The target is a DUF309 domain-containing protein from Rhizobiaceae.

Target sequence: MRSKPVSETARAQAAYRAAYEWPLPPEPYLPGLTKRPDSSDDVHRVAALAPDPTDPNAWRENAAYLAGFRLYNAGFGWEAHEVWEPVWMHAPPHGAERYLLQGLIQLANARLKFAMKRDRAGGRLVGIAAGLLELADYAARGEDVMGVDLPTLLGDTRLASDMPGRTPELHYNA

Starting minibinder: DDRLEALLRNPILLFEALLGAGNPEVVQEIARYLKERDEDVYEQFADAIEQGDKSEAIDIVLDFMERQQ

Structure prediction before any mutation:
Amino acid sequence: MRSKPVSETARAQAAYRAAYEWPLPPEPYLPGLTKRPDSSDDVHRVAALAPDPTDPNAWRENAAYLAGFRLYNAGFGWEAHEVWEPVWMHAPPHGAERYLLQGLIQLANARLKFAMKRDRAGGRLVGIAAGLLELADYAARGEDVMGVDLPTLLGDTRLASDMPGRTPELHYNA
Amino acid sequence: DDRLEALLRNPILLFEALLGAGNPEVVQEIARYLKERDEDVYEQFADAIEQGDKSEAIDIVLDFMERQQ
């Protein structure tokens, strides 16, 4: 048996468990409104798993990247930002992956601001995210980036920017 | 300074400056710029940084720069 295909599957399964198989925090962190999470909690532990450098071809094996989708879709915008931030920092500069990751972070920030009843700030962040996703899509020439269908996400983000308090749901093609 | 103000008006550059290379001198430079012009804005910015609300820190700067125009 070739070890590479089996090793990739095993690493992807381990990353999924690391991203999904722990209890979500009891509530999202809303700065100034809730208690700031302990820097030793599961979210920060998972963020620390982010590889350096970020390998965009091995995104299925990146627990921090996967956890960001879980956290974002569950309403944990601040926490999604926290796990995605090292993934973004470790990504190659000036490329589709860097633009995508910042766009995802800004959507997480928008969701955070809407949860804090800061609709104007949230709306601005959705608009910034749409611009970043457009840059990512242009740089990727319409190809998927790290499992994300950029044309679909860009379209959803643009629609959301026209609706008060709206953010897109996020998906990756597992 | 014109270079600093151009950075503070660009959301992508501001995000990179505050969160990217982790250069504390840039954060201090932004804080000093704000404090010299509006103490209340500076205090809001410093509080956002302390609370780990990075998106709020960015929003505070962008709002302030829009008002300067």
């Amino acid at each position: 048996m070739r070890s590479k295909p089996v090793s990739e599957t095993a690493r992807a399964q381990a990353a999924y468990r690391a991203a999904y198989e722990w209890p979500l925090p009891p509530e999202p962190y809303l700065p100034g409104l809730t208690k700031r999470p302990d820097s030793s909690d599961d979210v920060h532990r998972v963020a620390a798993l982010a590889p350096d450098p970020t390998d965009p071809n091995a995104w299925r094996e990146n627990a921090a990247y996967l956890a960001g989708f879980r956290l974002y879709n569950a309403g944990f915008g601040w926490e999604a930002h926290e796990v995605w931030e090292p993934v973004w920092m470790h990504a190659p500069p000036h490329g589709a992956e860097r633009y995508l990751l910042q766009g995802l972070i800004q959507l997480a920030n928008a969701r955070l601001k809407f949860a804090m009843k800061r609709d104007r700030a949230g709306g601005r962040l959705v608009g910034i995210a749409a611009g970043l996703l457009e840059l990512a899509d242009y740089a990727a020439r319409g190809e998927d980036v790290m499992g994300v269908d950029l044309p679909t996400l860009l379209g959803d983000t643009r629609l959301a920017s026209d609706m008060p308090g709206r953010t897109p749901e996020l998906h990756y093609n597992a | 300074d014109d270079r600093l103000e151009a950075l503070l008006r660009n959301p992508i550059l501001l995000f990179e400056a505050l969160l990217g290379a982790g250069n504390p001198e840039v954060v201090q430079e932004i804080a000093r710029y704000l404090k010299e012009r509006d103490e209340d804005v500076y205090e809001q910015f410093a509080d956002a940084i302390e609370q780990g609300d990075k998106s709020e820190a960015i929003d505070i700067v962008l709002d302030f720069m829009e008002r300067q125009q």

Every structure here is computed, and each outcome comes from comparing predicted interfaces rather than from measurement.

## Step 1: p.Glu56Ala

With p.Glu56Ala, the modelled interface deteriorates sharply. Glu56, in the binder's fifth helix, forms salt bridges with target Lys113 and Arg118, which alanine's methyl group cannot do. The variant has no reliable docked position, suggesting that this acid helps anchor the binder. The starting design remains the baseline.

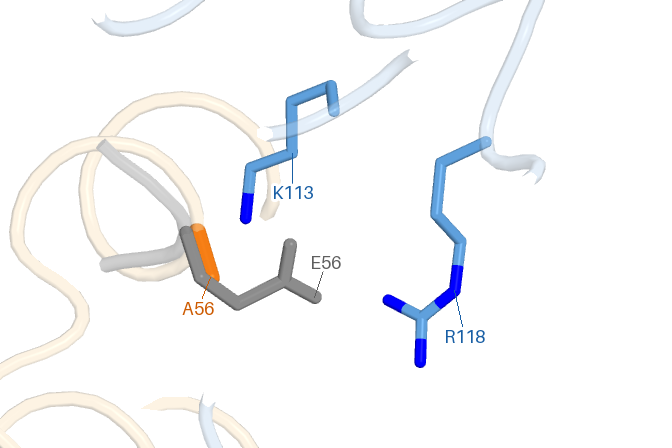
Binder p.Glu56Ala beside target Lys113 and Arg118, with the old side chain gray, the new one orange and target residues blue. The close-ups each come from a single predicted structure, whose polar contacts are dashed; the text counts only contacts that most of the models share.

## Step 2: p.Ser55Leu

The edit p.Ser55Leu improves the modelled interface and enters the baseline. In the same helix, Ser55 rests against target Asn109, while leucine reaches His81 as well, probably filling space that serine leaves open. Binder Leu19 also gains contact with target Glu85 and Ile105, and binder Asp53 pairs with target Arg36, although three backbone hydrogen bonds from binder residues 50 to 52 disappear.

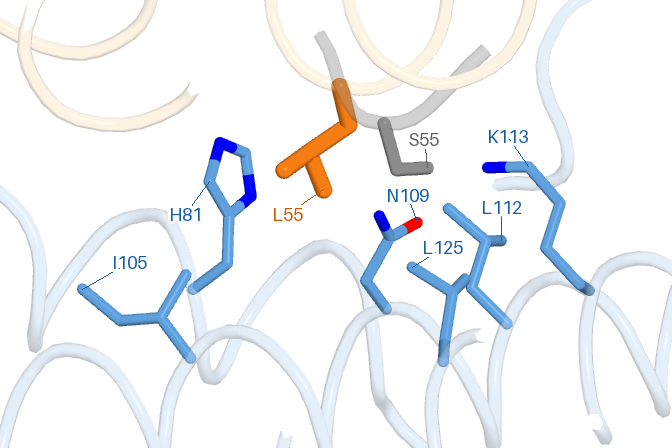
Binder p.Ser55Leu among target His81, Asn109 and Leu112.

## Step 3: p.Arg67Lys

After p.Arg67Lys, the modelled interface is essentially unchanged. Neither basic residue, late in the fifth helix, makes lasting contact with the target. Some contacts shift around binder Phe15 and Gly20 without net benefit, and the baseline keeps arginine.

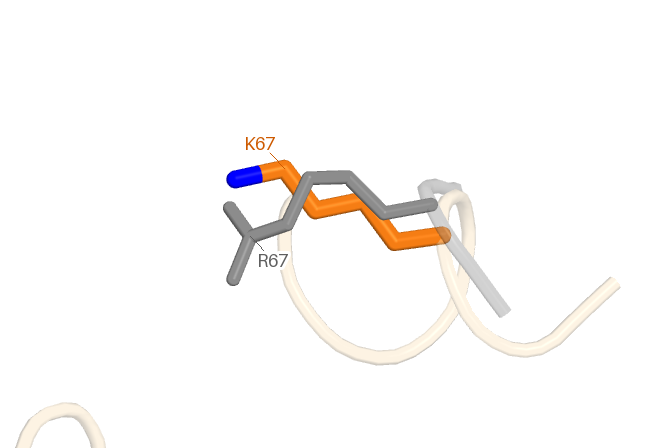
Binder p.Arg67Lys, with no target residue near enough to show.

## Step 4: p.Asp53Ala

The modelled interface deteriorates badly with p.Asp53Ala, so the edit is dropped. Asp53, in the loop before the fifth helix, forms a salt bridge with target Arg36, whereas alanine holds on to nothing. Binder Lys54 also loses its bridge to target Glu85, so the acid may help position its neighbour too.

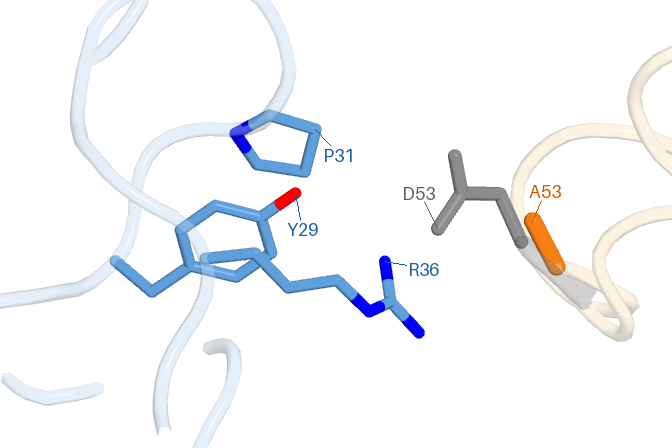
Binder p.Asp53Ala near target Tyr29, Pro31 and Arg36.

## Step 5: p.Ile12Trp

Introducing p.Ile12Trp leaves the modelled interface about level. Ile12, in the binder's second helix, lies against target Leu132, and the larger tryptophan adds Tyr99. Meanwhile binder Phe15 trades target Trp88 and Ile105 for Ile128 and Leu132. The extra bulk seems to redistribute the hydrophobic packing rather than enhance it, and isoleucine stays.

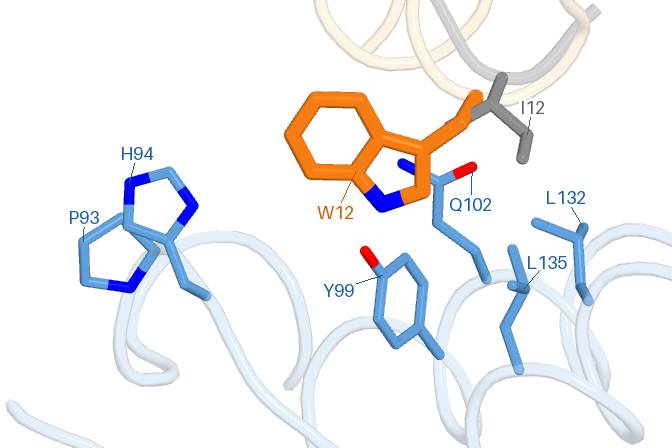
Binder p.Ile12Trp with target Tyr99, Leu132 and Leu135.

## Step 6: p.Asp53Glu

With p.Asp53Glu, the modelled interface improves, giving a new baseline. Glutamate keeps the salt bridge to target Arg36, adds a hydrogen bond to Tyr29, and lies against Tyr29 and Pro31. One extra methylene apparently lets the same charge reach more of this target loop. Binder Glu56 also picks up contact with target Pro31 and regains a bridge to Lys113.

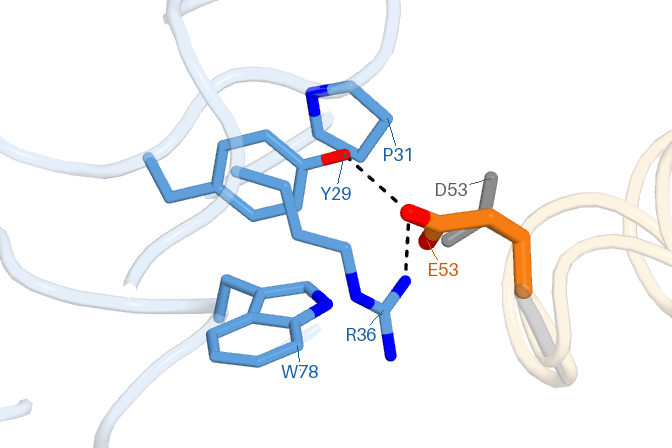
Binder p.Asp53Glu facing target Tyr29, Pro31 and Arg36.

## Step 7: p.Glu53Asp and p.Glu56Tyr

Together, p.Glu53Asp and p.Glu56Tyr make the modelled interface deteriorate steeply, and neither is kept. Aspartate retains target Arg36 but gives up Tyr29 and Pro31. Tyrosine only grazes target Arg118, where Glu56 bridges both Lys113 and Arg118 and touches Pro31. Both positions lose contacts, so this step alone cannot divide the blame.

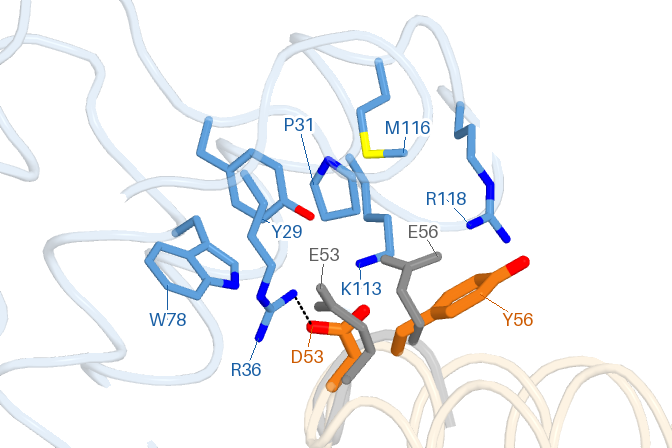
Binder p.Glu53Asp and p.Glu56Tyr near target Tyr29, Arg36, Lys113 and Arg118.

## Step 8: p.Leu55Val

A large deterioration of the modelled interface follows p.Leu55Val. Valine still meets target Asn109 but misses His81, just as serine does. Binder Leu19 gains target His81 and loses Ile105. Being hydrophobic is seemingly not enough at position 55, where leucine's reach appears to count, and the baseline keeps it.

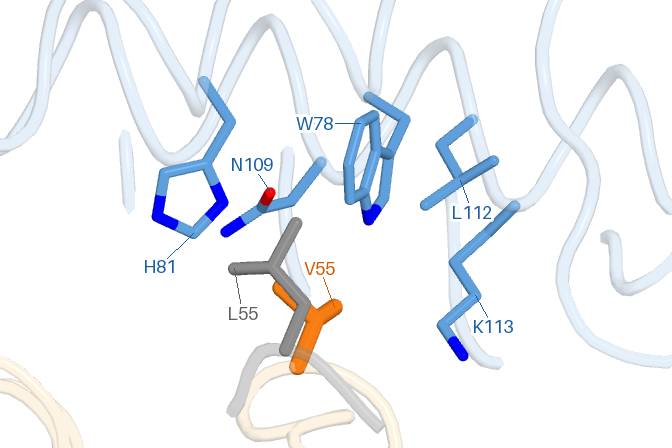
Binder p.Leu55Val beside target His81 and Asn109.

## Step 9: p.Glu56Tyr

On its own, p.Glu56Tyr makes the modelled interface deteriorate greatly and is discarded. Tyrosine finds no stable partner to replace target Pro31, Lys113 and Arg118, and binder Glu53 stops packing against target Tyr29. This edit could therefore account for step 7 by itself. Since both small and large neutral residues fare poorly here, the missing charge is the likely cause.

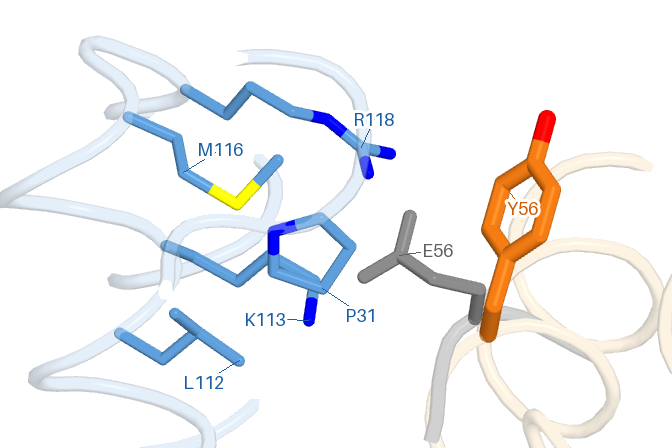
Binder p.Glu56Tyr near target Pro31, Lys113 and Arg118.

## Step 10: p.Gly52Phe and p.Leu62Lys

Combining p.Gly52Phe with p.Leu62Lys, the modelled interface deteriorates severely, and the baseline stands. Gly52, in the binder's loop, just brushes target Arg36, while Leu62, in the fifth helix, rests on target Arg124. The variant's placement is uncertain, so there are no new contacts to read. Phenylalanine might strain the loop, or lysine might repel Arg124, but neither edit is tested separately.

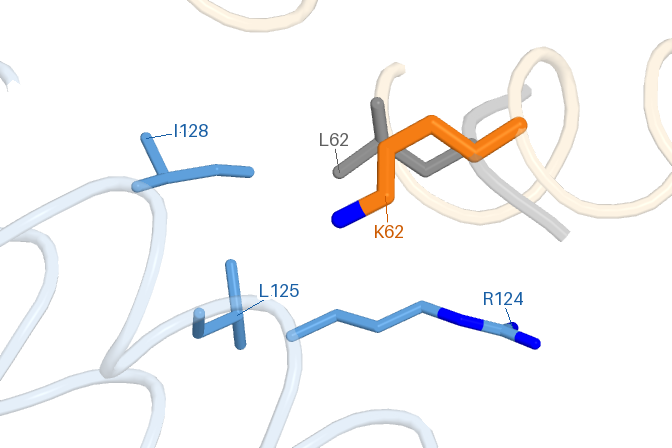
Binder p.Leu62Lys near target Arg124, Leu125 and Ile128.

## Step 11: p.Leu62Glu and p.Glu66Val

The pair p.Leu62Glu and p.Glu66Val makes no appreciable difference to the modelled interface and is not adopted. Glu62 turns a packing contact with target Arg124 into a salt bridge and also touches Ile128. Val66 gives up bridges to target Arg120 and Arg124, merely lying against the latter. The acid effectively moves one helical turn, so gains and losses may cancel.

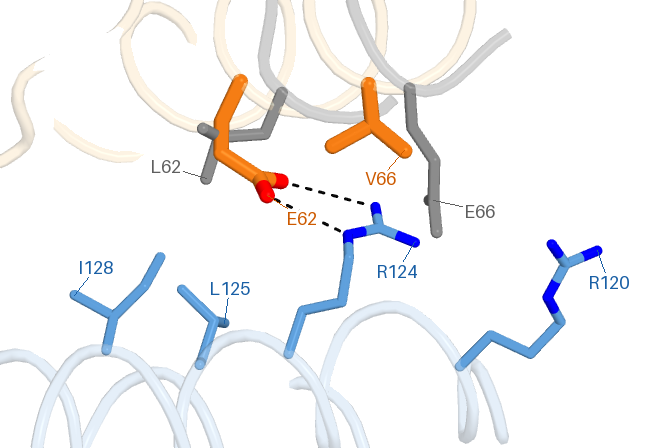
Binder p.Leu62Glu and p.Glu66Val with target Arg120, Arg124 and Ile128.

## Step 12: p.Glu53Arg

Under p.Glu53Arg, the modelled interface deteriorates drastically, so glutamate stays. Glu53 engages target Tyr29, Pro31 and Arg36, while the arginine variant cannot be placed with confidence. Putting a positive charge opposite Arg36 plausibly turns attraction into repulsion, consistent with the cost of removing the acid in step 4.

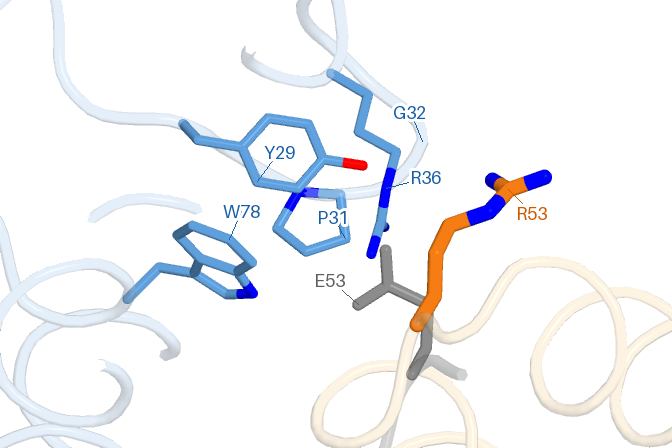
Binder p.Glu53Arg near target Tyr29, Pro31 and Arg36.

## Step 13: p.Glu16Trp and p.Lys54Tyr

The modelled interface deteriorates heavily when p.Glu16Trp joins p.Lys54Tyr, and both are set aside. Glu16, in the second helix, lies on target Trp88, bridges to Arg98 and hydrogen-bonds to Gln102. Lys54, in the fifth, bridges to target Glu85. No dependable binding mode emerges with the aromatics. Lost charge pairs or added bulk could be responsible, at either site.

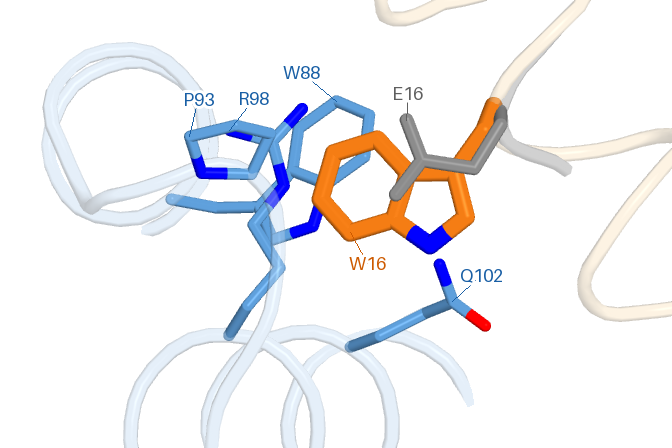
Binder p.Glu16Trp, with the variant overlaid on the baseline's pose, beside target Trp88, Arg98 and Gln102.

## Step 14: p.Asp63Glu

With p.Asp63Glu, the modelled interface holds roughly steady, and the baseline keeps aspartate. Asp63, in the fifth helix, forms a salt bridge with target Arg124, which glutamate hardly reaches. Other binder acids also pair with that arginine, perhaps cushioning the loss.

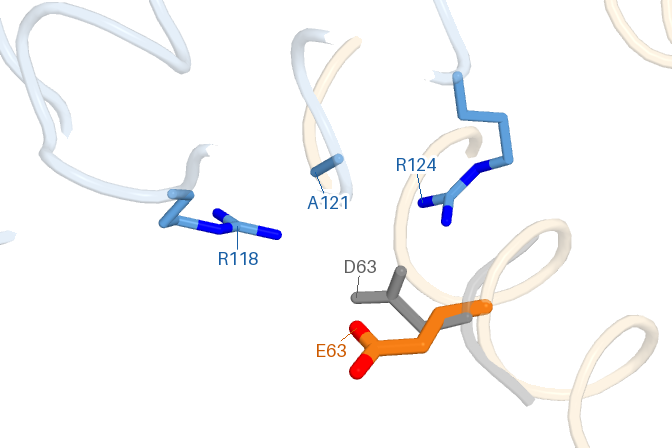
Binder p.Asp63Glu near target Arg118 and Arg124.

## Step 15: p.Glu16His

The edit p.Glu16His neither improves nor degrades the modelled interface appreciably, and is not retained. Histidine only skims target Trp88 and Arg98, losing glutamate's salt bridge and its hydrogen bond to Gln102. The contacts do not explain this tolerance. It does suggest that step 13 reflects tryptophan's bulk or the Lys54 edit more than the loss of this acid.

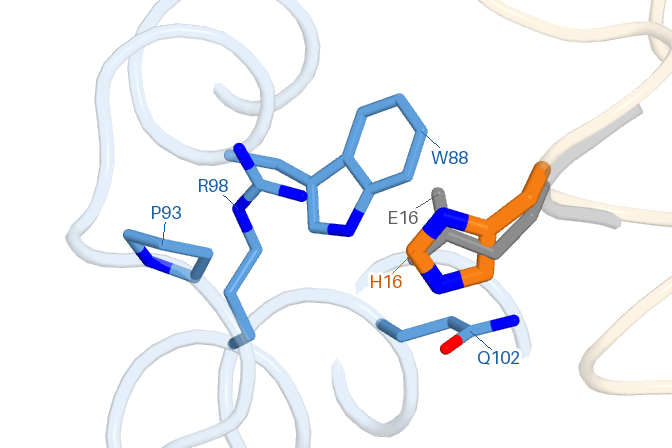
Binder p.Glu16His beside target Trp88, Arg98 and Gln102.

## Step 16: p.Ile58Tyr and p.Asp59Asn

Applied together, p.Ile58Tyr and p.Asp59Asn improve the modelled interface, and both enter the baseline. In the fifth helix, Ile58 has no regular partner, whereas tyrosine lies against target Gln106 and hydrogen-bonds to it. Asn59 keeps contact with target Lys113 but exchanges aspartate's bridges to Arg118 and Arg124 for a hydrogen bond to Asn109. Binder Glu56 also loses its bridge to target Arg118. New bonds to the target's amides may outweigh these losses, though neither edit can be credited alone.

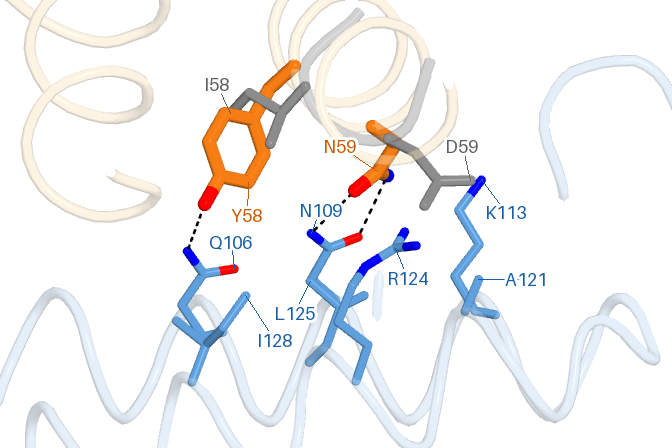
Binder p.Ile58Tyr and p.Asp59Asn with target Gln106, Asn109, Lys113 and Arg124.

## Step 17: p.Ala21Pro

The modelled interface stays much the same with p.Ala21Pro. Ala21, in a binder loop, scarcely meets target Met89, while proline's ring rests against it. That small nonpolar contact brings no evident benefit, so alanine stays.

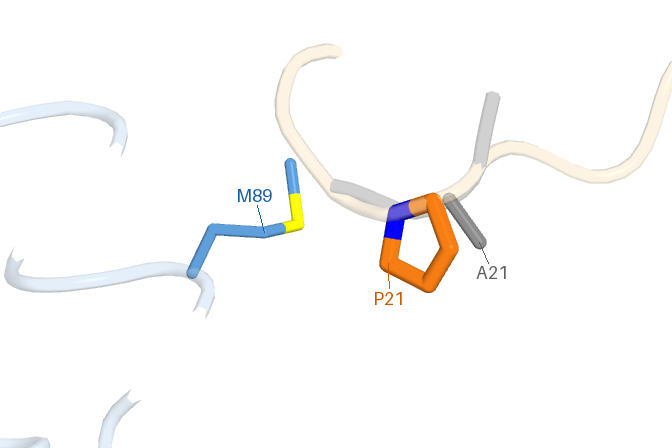
Binder p.Ala21Pro beside target Met89.

## The best design and what the target favors

The best design carries p.Asp53Glu, p.Ser55Leu, p.Ile58Tyr and p.Asp59Asn. Its modelled interface is greatly improved over the start and is predicted with confidence.

Final sequence: DDRLEALLRNPILLFEALLGAGNPEVVQEIARYLKERDEDVYEQFADAIEQGEKLEAYNIVLDFMERQQ

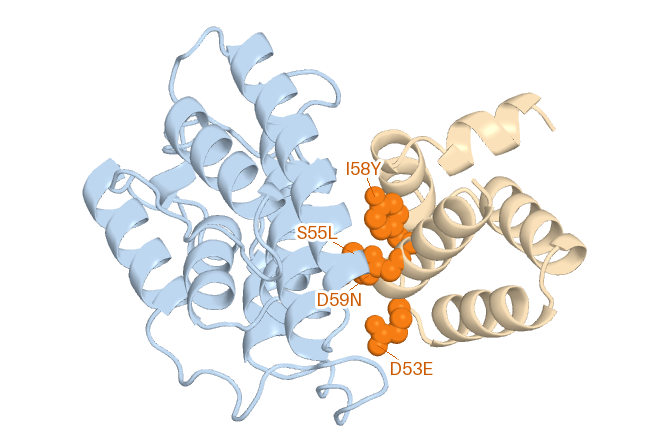
The final complex, with the target pale blue, the binder pale orange and side chains that differ from the start as orange spheres.

The predictions depend most clearly on binder positions 53, 55 and 56. They favor glutamate at 53, reaching target Tyr29 and Arg36, leucine at 55, spanning His81 and Asn109, and glutamate at 56, facing Lys113. Tyr58 and Asn59 are favored as a pair, hydrogen-bonding to target Gln106 and Asn109.

Binder Pro11, Ile12, Phe15 and Leu19 supply nonpolar packing against target Trp88, Ile105, Ile128 and Leu132, though only position 12 is probed, and enlarging it gains nothing. Binder Lys54 pairs with target Glu85 but is never edited alone. The acids at binder positions 16, 63 and 66 meet target arginines and appear more forgiving.

The predictions argue against removing the acid at 53 or 56, reversing the charge at 53, or shortening Leu55. Aromatics at both 16 and 54, and Phe52 combined with Lys62, are also disfavored.